Mutating a minibinder against a bacterial HEPN domain-containing protein

Target sequence: MEQLKEDIGTRKDLCLYRIKTAKDNLRSARILLEAEEYKSANNRAYYAVFHALNAIHALNGNAFKRHKEAIANFNKNYVKTEIFPRSIGRKIGEAEEIRHASDYDDFYIASREESQRQVIVAEEFIQMVEEYCEKIADDESKTGECTEK

Starting binder: QKFKKIILVFFALMLSVLQDLEFDDDDDDDDEDDDEELIEIIDEAYDFVKKNSKNPKAYEKAFKKFKSAVEGKASVEDIFSAFEELFLKFLKAQ

Predicted starting complex, target first:
Amino acid sequence: MEQLKEDIGTRKDLCLYRIKTAKDNLRSARILLEAEEYKSANNRAYYAVFHALNAIHALNGNAFKRHKEAIANFNKNYVKTEIFPRSIGRKIGEAEEIRHASDYDDFYIASREESQRQVIVAEEFIQMVEEYCEKIADDESKTGECTEK
Amino acid sequence: QKFKKIILVFFALMLSVLQDLEFDDDDDDDDEDDDEELIEIIDEAYDFVKKNSKNPKAYEKAFKKFKSAVEGKASVEDIFSAFEELFLKFLKAQ
Repeated sequence: MEQLKEDIGTRKDLCLYRIKTAKDNLRSARILLEAEEYKSANNRAYYAVFHALNAIHALNGNAFKRHKEAIANFNKNYVKTEIFPRSIGRKIGEAEEIRHASDYDDFYIASREESQRQVIVAEEFIQMVEEYCEKIADDESKTGECTEK
Repeated sequence: QKFKKIILVFFALMLSVLQDLEFDDDDDDDDEDDDEELIEIIDEAYDFVKKNSKNPKAYEKAFKKFKSAVEGKASVEDIFSAFEELFLKFLKAQ
């Protein structure tokens, strides 16, 4: 784990950028799902989740070199502590397992139903991350700190 | 229509990741995850082309050149050049 040295305004900008990247991946996942490209839809849904997860890390000044380290830290500090629901921790883990199978198992067969669930998980998680980031911004506004615009 | 729409999705994803690599001024040599995502998208795009193109061999060299440039940590300029060469092949085939 690497602690980012940026001030809070730069961390907020990184957070917003990663949320945008997550949303771009979610949009791509939906297009691929509609086109019945289920493996690629699963991969995009995972990366939507992963970029949204890293938006939280950016907001709190953390950076990680490995996917598993970033996810493990998120589960420890945000899921185990119930800042995010425990069910989302299991769903993030499932998305990563499905991405791994999609990328490295030539015989893996992705289903429409599975890809639909993965897109829903990505949508739900991005919404949770947005609400968390808005809550943090609102709390800072009430304390009379820096402007956010 | 489906082929063109989906391949443009892959090109947009590739470009987005490439732009993130260009903005990464970090001099640390442990940024393997950014390369991993791009390589995965390249592989996904090529698998899609193999499945859906009438002549996938026409794109094979350009895909391999682009993937090799990314894996070999070529200069950003060379990586973008290989990406552009691949994109132009798809534009000419339309």

Every structure and outcome here comes from computer prediction, with nothing measured in a lab.

Q: The first mutant changes the binder's lysine 5 to valine, valine 9 to tyrosine and aspartate 33 to tryptophan. In helix 1, Lys5 grazes target Ile31 and Val9 rests on target Ser28 and Ile31; in helix 2, Asp33 meets target Arg66 and hydrogen-bonds to the His67 backbone. How does binding look?

A: Poor; predicted binding deteriorates sharply, and no reliable complex emerges. The two large rings may crowd sites suited to shorter side chains.

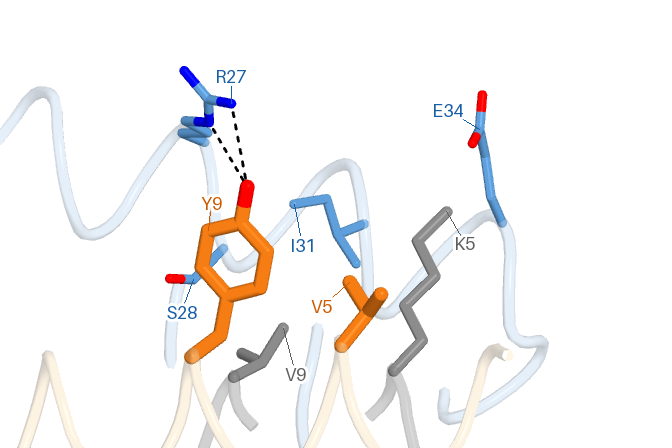
Lysine 5 to valine and valine 9 to tyrosine near target Ser28 and Ile31, with old side chains gray, new ones orange and target residues blue. Each close-up shows one of several predicted models, with close polar atoms joined by dashes; only those that persist from model to model count as bonds in the text.

Q: Binder loop residue Asp28 has no lasting contact, while Glu32 in helix 2 forms a salt bridge with target Arg66. What is your verdict on aspartate 28 to arginine with glutamate 32 to tyrosine?

A: Neither help nor hindrance, by prediction, so the starting design remains the current lead. Arg28 stays free and Tyr32 leans on target Lys65, suggesting that this salt bridge is replaceable.

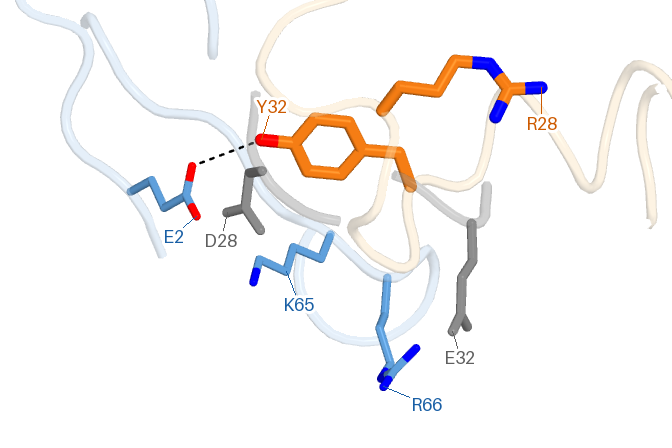
Glutamate 32 to tyrosine and aspartate 28 to arginine, with target Lys65 and Arg66.

Q: Binder Ile6 in helix 1 touches target Leu32 and Ala35. In helix 2, Glu40 engages target Tyr47, Arg99 and Asp103, and Lys51 pairs with target Glu37. Do isoleucine 6 to tryptophan, glutamate 40 to isoleucine and lysine 51 to histidine reduce the hold?

A: Yes, the predicted hold is greatly reduced, with no trustworthy placement. Tryptophan may be too bulky, and two salt bridges are probably forfeited.

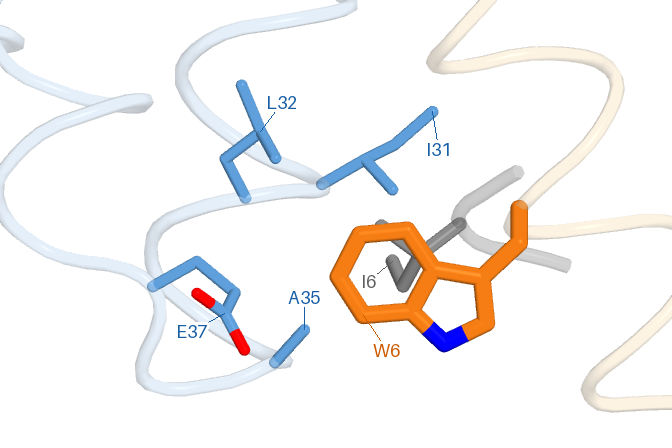
Isoleucine 6 to tryptophan beside target Ile31, Leu32 and Ala35.

Q: At the same binder sites, give me a call on isoleucine 6 to proline with glutamate 40 to isoleucine: keep, cut or indifferent?

A: Cut; modelled binding is far worse and the pose uncertain. Proline tends to break helices, while isoleucine can neither hydrogen-bond to target Tyr47 nor pair with Arg99. Either could be responsible.

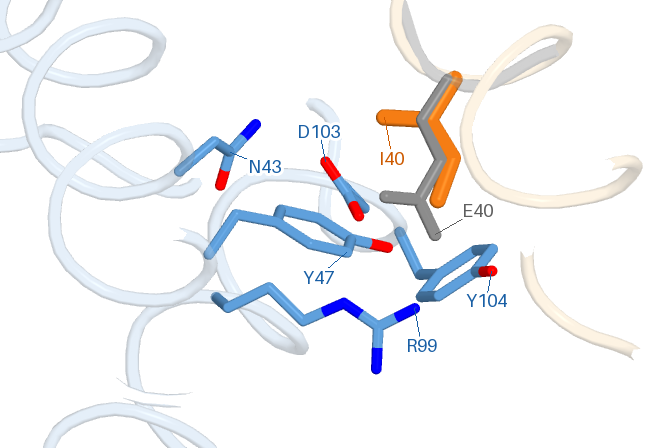
Glutamate 40 to isoleucine, overlaid on the earlier pose, with target Tyr47, Arg99 and Asp103.

Q: Binder Leu13 in helix 1 lies against target Ser28 and Arg44, and Lys51 pairs with target Glu37. Is leucine 13 to serine with lysine 51 to arginine an upgrade or a downgrade?

A: A predicted upgrade, and it becomes the current lead. Ser13 only brushes its neighbors, Arg51 keeps the salt bridge, and binder Val9 now reaches target Leu32. A smaller residue may let helix 1 settle, though arginine could equally be the cause.

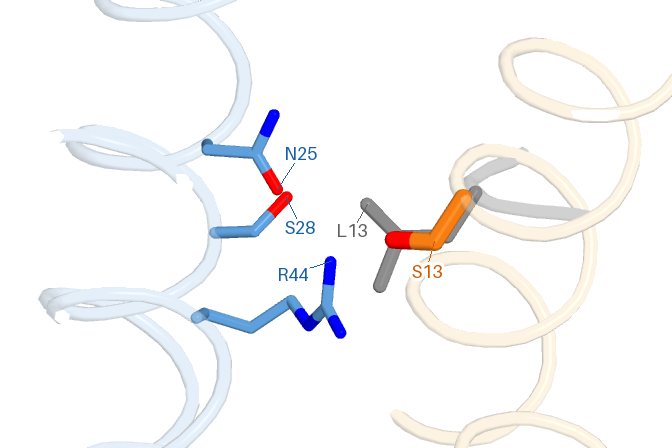
Leucine 13 to serine near target Ser28 and Arg44.

Q: Binder Asp33 sits against target Arg66 and His67, and Arg51 pairs with target Glu37. Is aspartate 33 to threonine with arginine 51 to asparagine enhancing, neutral or detrimental?

A: Neutral for computed affinity, so the lead stands. Thr33 adds target Phe50 to its contacts and binder Glu36 hydrogen-bonds to target His67, while Asn51 loses the salt bridge. That bridge may be dispensable, or the gains may offset it.

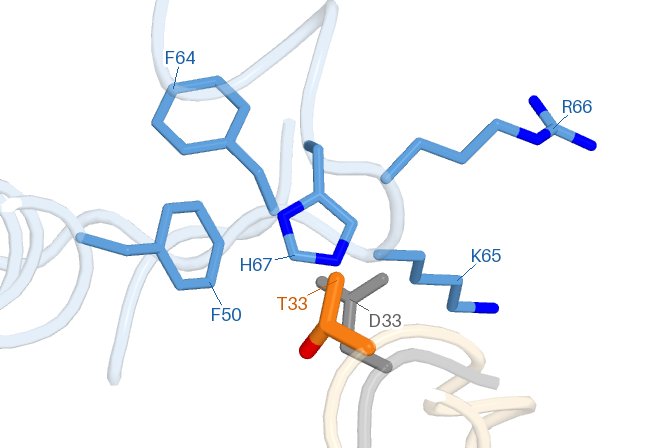
Aspartate 33 to threonine among target Phe50, Arg66 and His67.

Q: In binder helix 2, Glu37 pairs with target Arg44 and rests on Tyr47, Glu44 touches target Ser40 and hydrogen-bonds to Asn43, and Phe48 covers target Glu37. How do glutamate 37 to phenylalanine, glutamate 44 to tryptophan and phenylalanine 48 to threonine look?

A: Poor; predicted binding falls steeply, leaving no dependable pose. Large rings probably suit this polar patch badly.

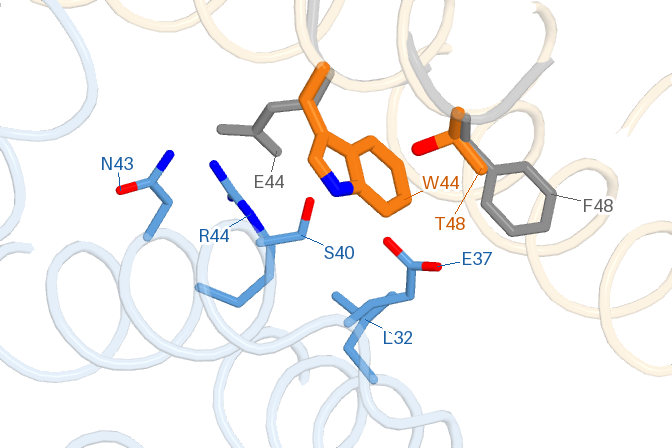
Glutamate 44 to tryptophan and phenylalanine 48 to threonine, superimposed on the earlier pose, with target Glu37, Ser40 and Asn43.

Q: Binder Asp30 in helix 2 pairs with target Lys65. What is your verdict on aspartate 30 to tryptophan, plus glutamate 44 to threonine and phenylalanine 48 to aspartate at the sites just described?

A: A major predicted hindrance, without a credible complex. One salt bridge is removed, and Asp48 would put a negative charge beside target Glu37, which may repel it.

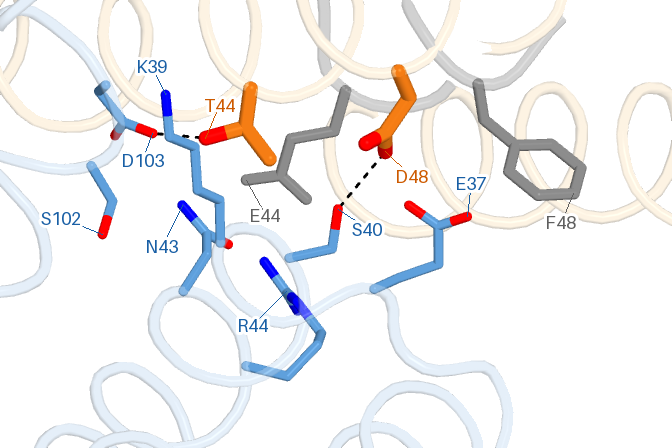
Glutamate 44 to threonine and phenylalanine 48 to aspartate near target Glu37, Ser40 and Asn43.

Q: Binder Ile6 touches target Ala35, Ser13 skims target Ser28 and Arg44, and Glu36 in helix 2 pairs with target Arg99. Do isoleucine 6 to lysine, serine 13 to methionine and glutamate 36 to lysine reduce the hold?

A: Yes, severely, in the prediction, and placement is unreliable. Lys36 would face a like charge in target Arg99, and Lys6 would bring charge to a nonpolar spot.

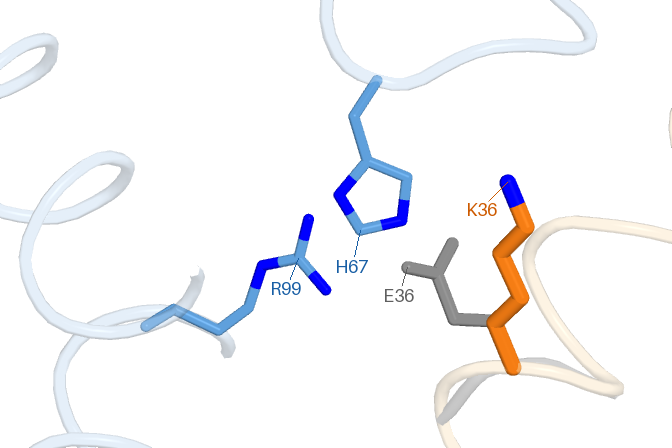
Glutamate 36 to lysine, placed on the earlier pose, with target His67 and Arg99.

Q: Along binder helix 2, Glu36 meets target Arg99, Ile41 lies on target Arg44, and Glu44 touches target Ser40 and Asn43. What is your call on glutamate 36 to leucine, isoleucine 41 to aspartate and glutamate 44 to tyrosine?

A: Cut; expected binding is much worse, with no convincing pose. Losing a salt bridge and nonpolar packing together is a plausible cause.

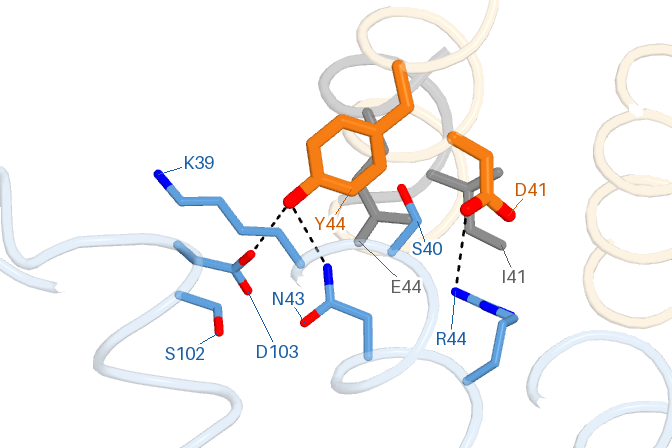
Glutamate 44 to tyrosine and isoleucine 41 to aspartate near target Ser40, Asn43 and Arg44.

Q: Binder Asp20 in helix 1 bonds to target Tyr17 and Arg18, while Ser13 and Glu37 both adjoin target Arg44. Is serine 13 to arginine, aspartate 20 to glutamate and glutamate 37 to aspartate an upgrade or a downgrade?

A: A large predicted downgrade, with the binder's position unresolved. Target Arg44 may repel Arg13, and the shorter Asp37 may fail to reach it.

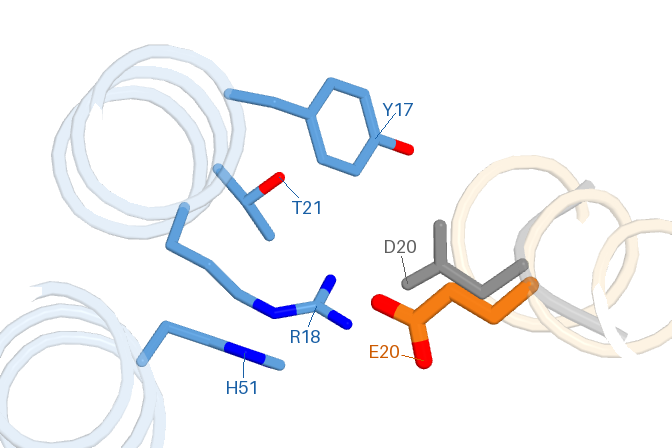
Aspartate 20 to glutamate, overlaid on the earlier pose, with target Tyr17 and Arg18.

Q: Binder Phe10 in helix 1 contacts target Leu32 and Ser40, Asp20 binds target Tyr17 and Arg18, and Glu44 hydrogen-bonds to target Asn43. How would you classify phenylalanine 10 to tyrosine, aspartate 20 to glutamate and glutamate 44 to asparagine?

A: Enhancing for predicted affinity; this is now the current lead. Tyr10 keeps its packing and adds a hydrogen bond to target Ser40. Glu20 retains target Arg18, so it is unlikely to have sunk the previous mutant alone. Asn44 hydrogen-bonds to target Asp103, and binder Glu40 gains bonds to target Asn43 and Tyr104. Removing a negative charge near that aspartate may help, though no mutation is isolated.

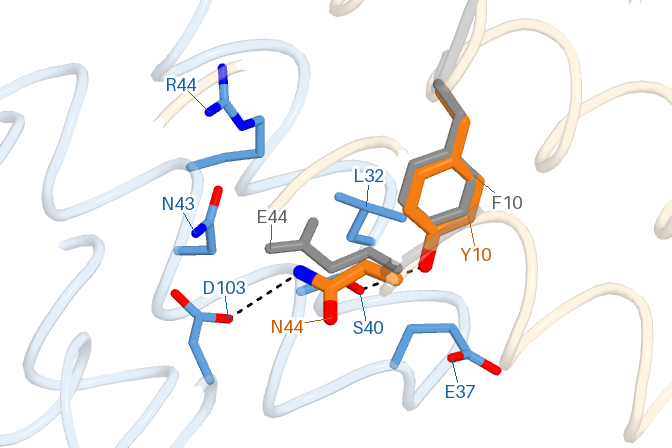
Glutamate 44 to asparagine and phenylalanine 10 to tyrosine, with target Leu32, Ser40 and Asp103.

Q: Binder Glu20 pairs with target Arg18, loop residue Asp25 has no stable partner, and Ile41 rests on target Arg44. How do glutamate 20 to tryptophan, aspartate 25 to glutamine and isoleucine 41 to tryptophan look?

A: Poor; predicted binding deteriorates greatly. Yet Trp20 spreads from target Leu14 to His51 and hydrogen-bonds to Thr21, Trp41 adds target Leu32, Ser40 and Asn43, and binder Asp24 takes over the salt bridge. Gln25 stays free. These contacts do not explain the drop.

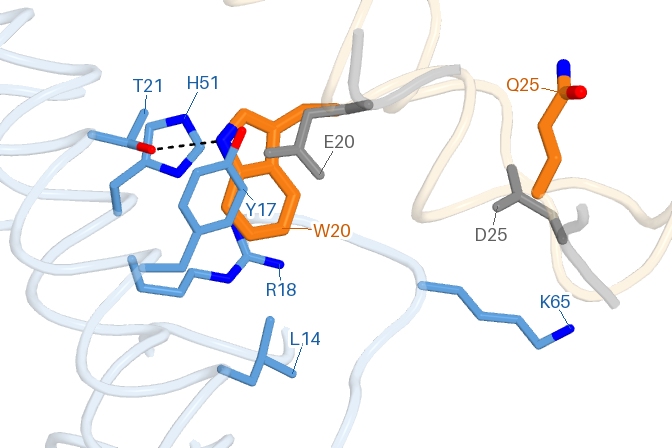
Glutamate 20 to tryptophan and aspartate 25 to glutamine, with target Tyr17, Arg18 and Thr21.

Q: Binder Glu20 holds target Arg18, and Glu37 and Ile41 both contact target Arg44. What is your verdict on glutamate 20 to tyrosine, glutamate 37 to tyrosine and isoleucine 41 to leucine?

A: A predicted hindrance. The binder shifts: Tyr20 meets target Phe50 and His51, Tyr37 meets target Tyr46, Tyr47, His67 and Arg99, and Leu41 moves to target Asn43. This packing apparently cannot replace two salt bridges and binder Glu40's lost hydrogen bonds to target Tyr47 and Tyr104.

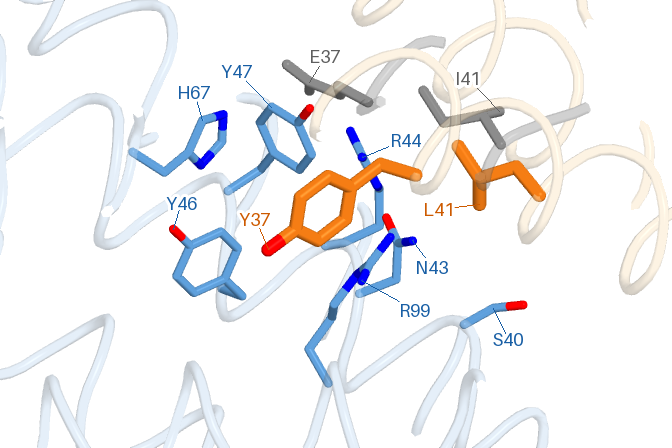
Glutamate 37 to tyrosine and isoleucine 41 to leucine around target Asn43, Arg44 and Tyr47.

Q: Binder Asp25 is free, Glu37 pairs with target Arg44, and Asn44 bonds to target Asp103. Do aspartate 25 to glutamate, glutamate 37 to alanine and asparagine 44 to arginine reduce the hold?

A: Yes, the modelled hold is far weaker. Glu25 stays free and binder Arg44 pairs with target Asp103, but Ala37 makes only glancing contact. The pose moves, costing binder Glu36 its salt bridge and Glu40 two hydrogen bonds. Glu37 may anchor this helix, as every mutant replacing it has fared worse.

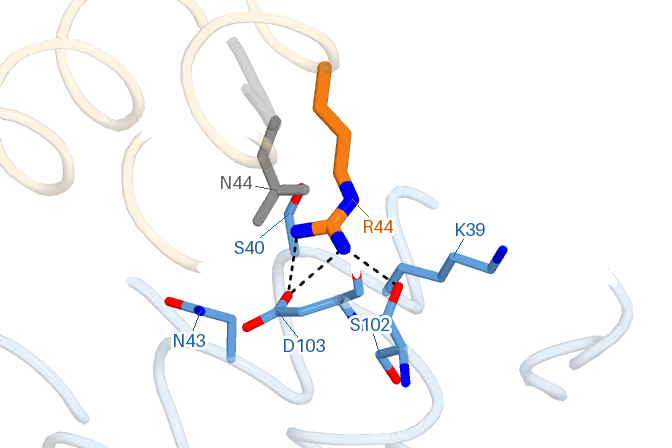
Asparagine 44 to arginine near target Lys39, Ser102 and Asp103.

Q: Binder Phe11 in helix 1 and Asp35 in helix 2 lack persistent contacts, while Asn44 bonds to target Asp103. What is your call on phenylalanine 11 to methionine, aspartate 35 to arginine and asparagine 44 to histidine?

A: Keep; predicted binding improves, giving a new current lead. His44 preserves the hydrogen bond and nestles against target Lys39, Ser40 and Asn43. Binder Lys5 gains target Ile31, and Asp33 pairs with target Arg66. Histidine is the likeliest contributor, though Met11 and Arg35, still without contacts, could act indirectly.

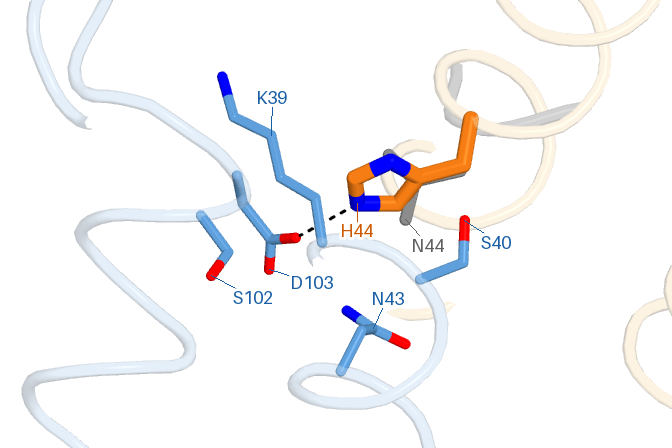
Asparagine 44 to histidine among target Lys39, Ser40, Asn43 and Asp103.

Q: Binder Ile6 touches target Ala35, and Tyr10 lies on target Leu32 and hydrogen-bonds to Ser40. Is isoleucine 6 to tyrosine with tyrosine 10 to leucine an upgrade or a downgrade?

A: A large predicted downgrade. Tyr6 adds target Ile31, but Leu10 loses target Ser40, and binder Lys2 and Lys5 lose their contacts. The bulkier residue 6 may displace the start of helix 1, and leucine cannot supply the hydrogen bond.

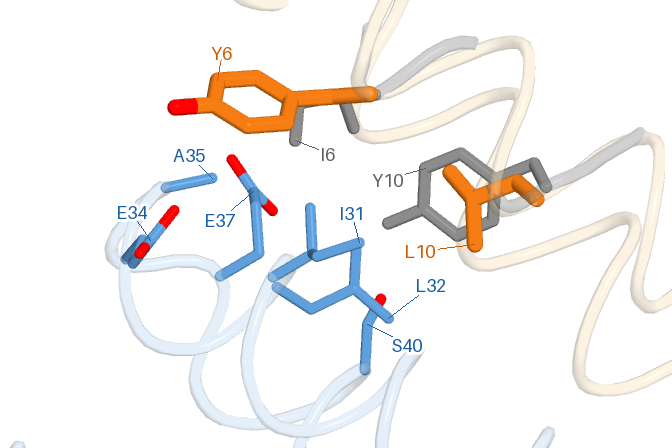
Isoleucine 6 to tyrosine and tyrosine 10 to leucine near target Ile31, Leu32, Ala35 and Ser40.

The best design is therefore the His44 mutant, which also carries Tyr10, Met11, Ser13, Glu20, Arg35 and Arg51. It is confidently modelled and predicted to bind far better than the start.

Final binder: QKFKKIILVYMASMLSVLQELEFDDDDDDDDEDDREELIEIIDHAYDFVKRNSKNPKAYEKAFKKFKSAVEGKASVEDIFSAFEELFLKFLKAQ

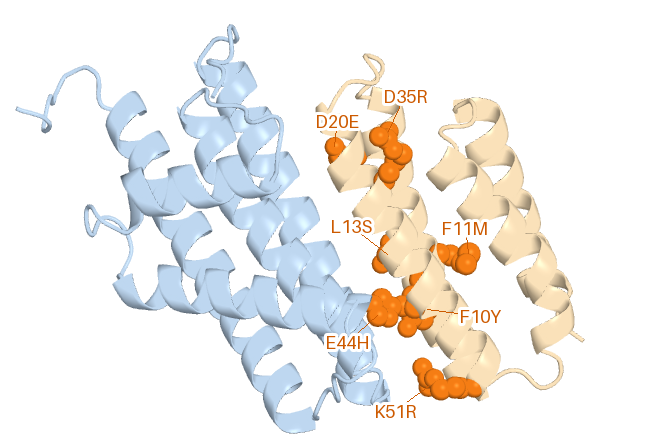
The final complex, with the target pale blue, the binder pale orange and mutated side chains as orange spheres.

On binder helix 1, the predictions favor compact nonpolar Ile6 and Val9 against target Ile31, Leu32 and Ala35, Tyr10 bonding to target Ser40, a small residue at 13, and an acid at 20 for target Arg18. On helix 2, they favor glutamates at 36, 37 and 40 facing target Arg44, Tyr47 and Arg99, Ile41 and Phe48 for packing, and histidine or asparagine at 44 bonding to target Asp103. Binder positions 28, 32, 33 and 51 accept some substitutions.

They disfavor replacing those three glutamates, placing like charges together, and putting large aromatic rings at binder positions 6, 9, 20 or 41, even when contacts multiply. Because mutations came in groups, each single-position preference remains an inference.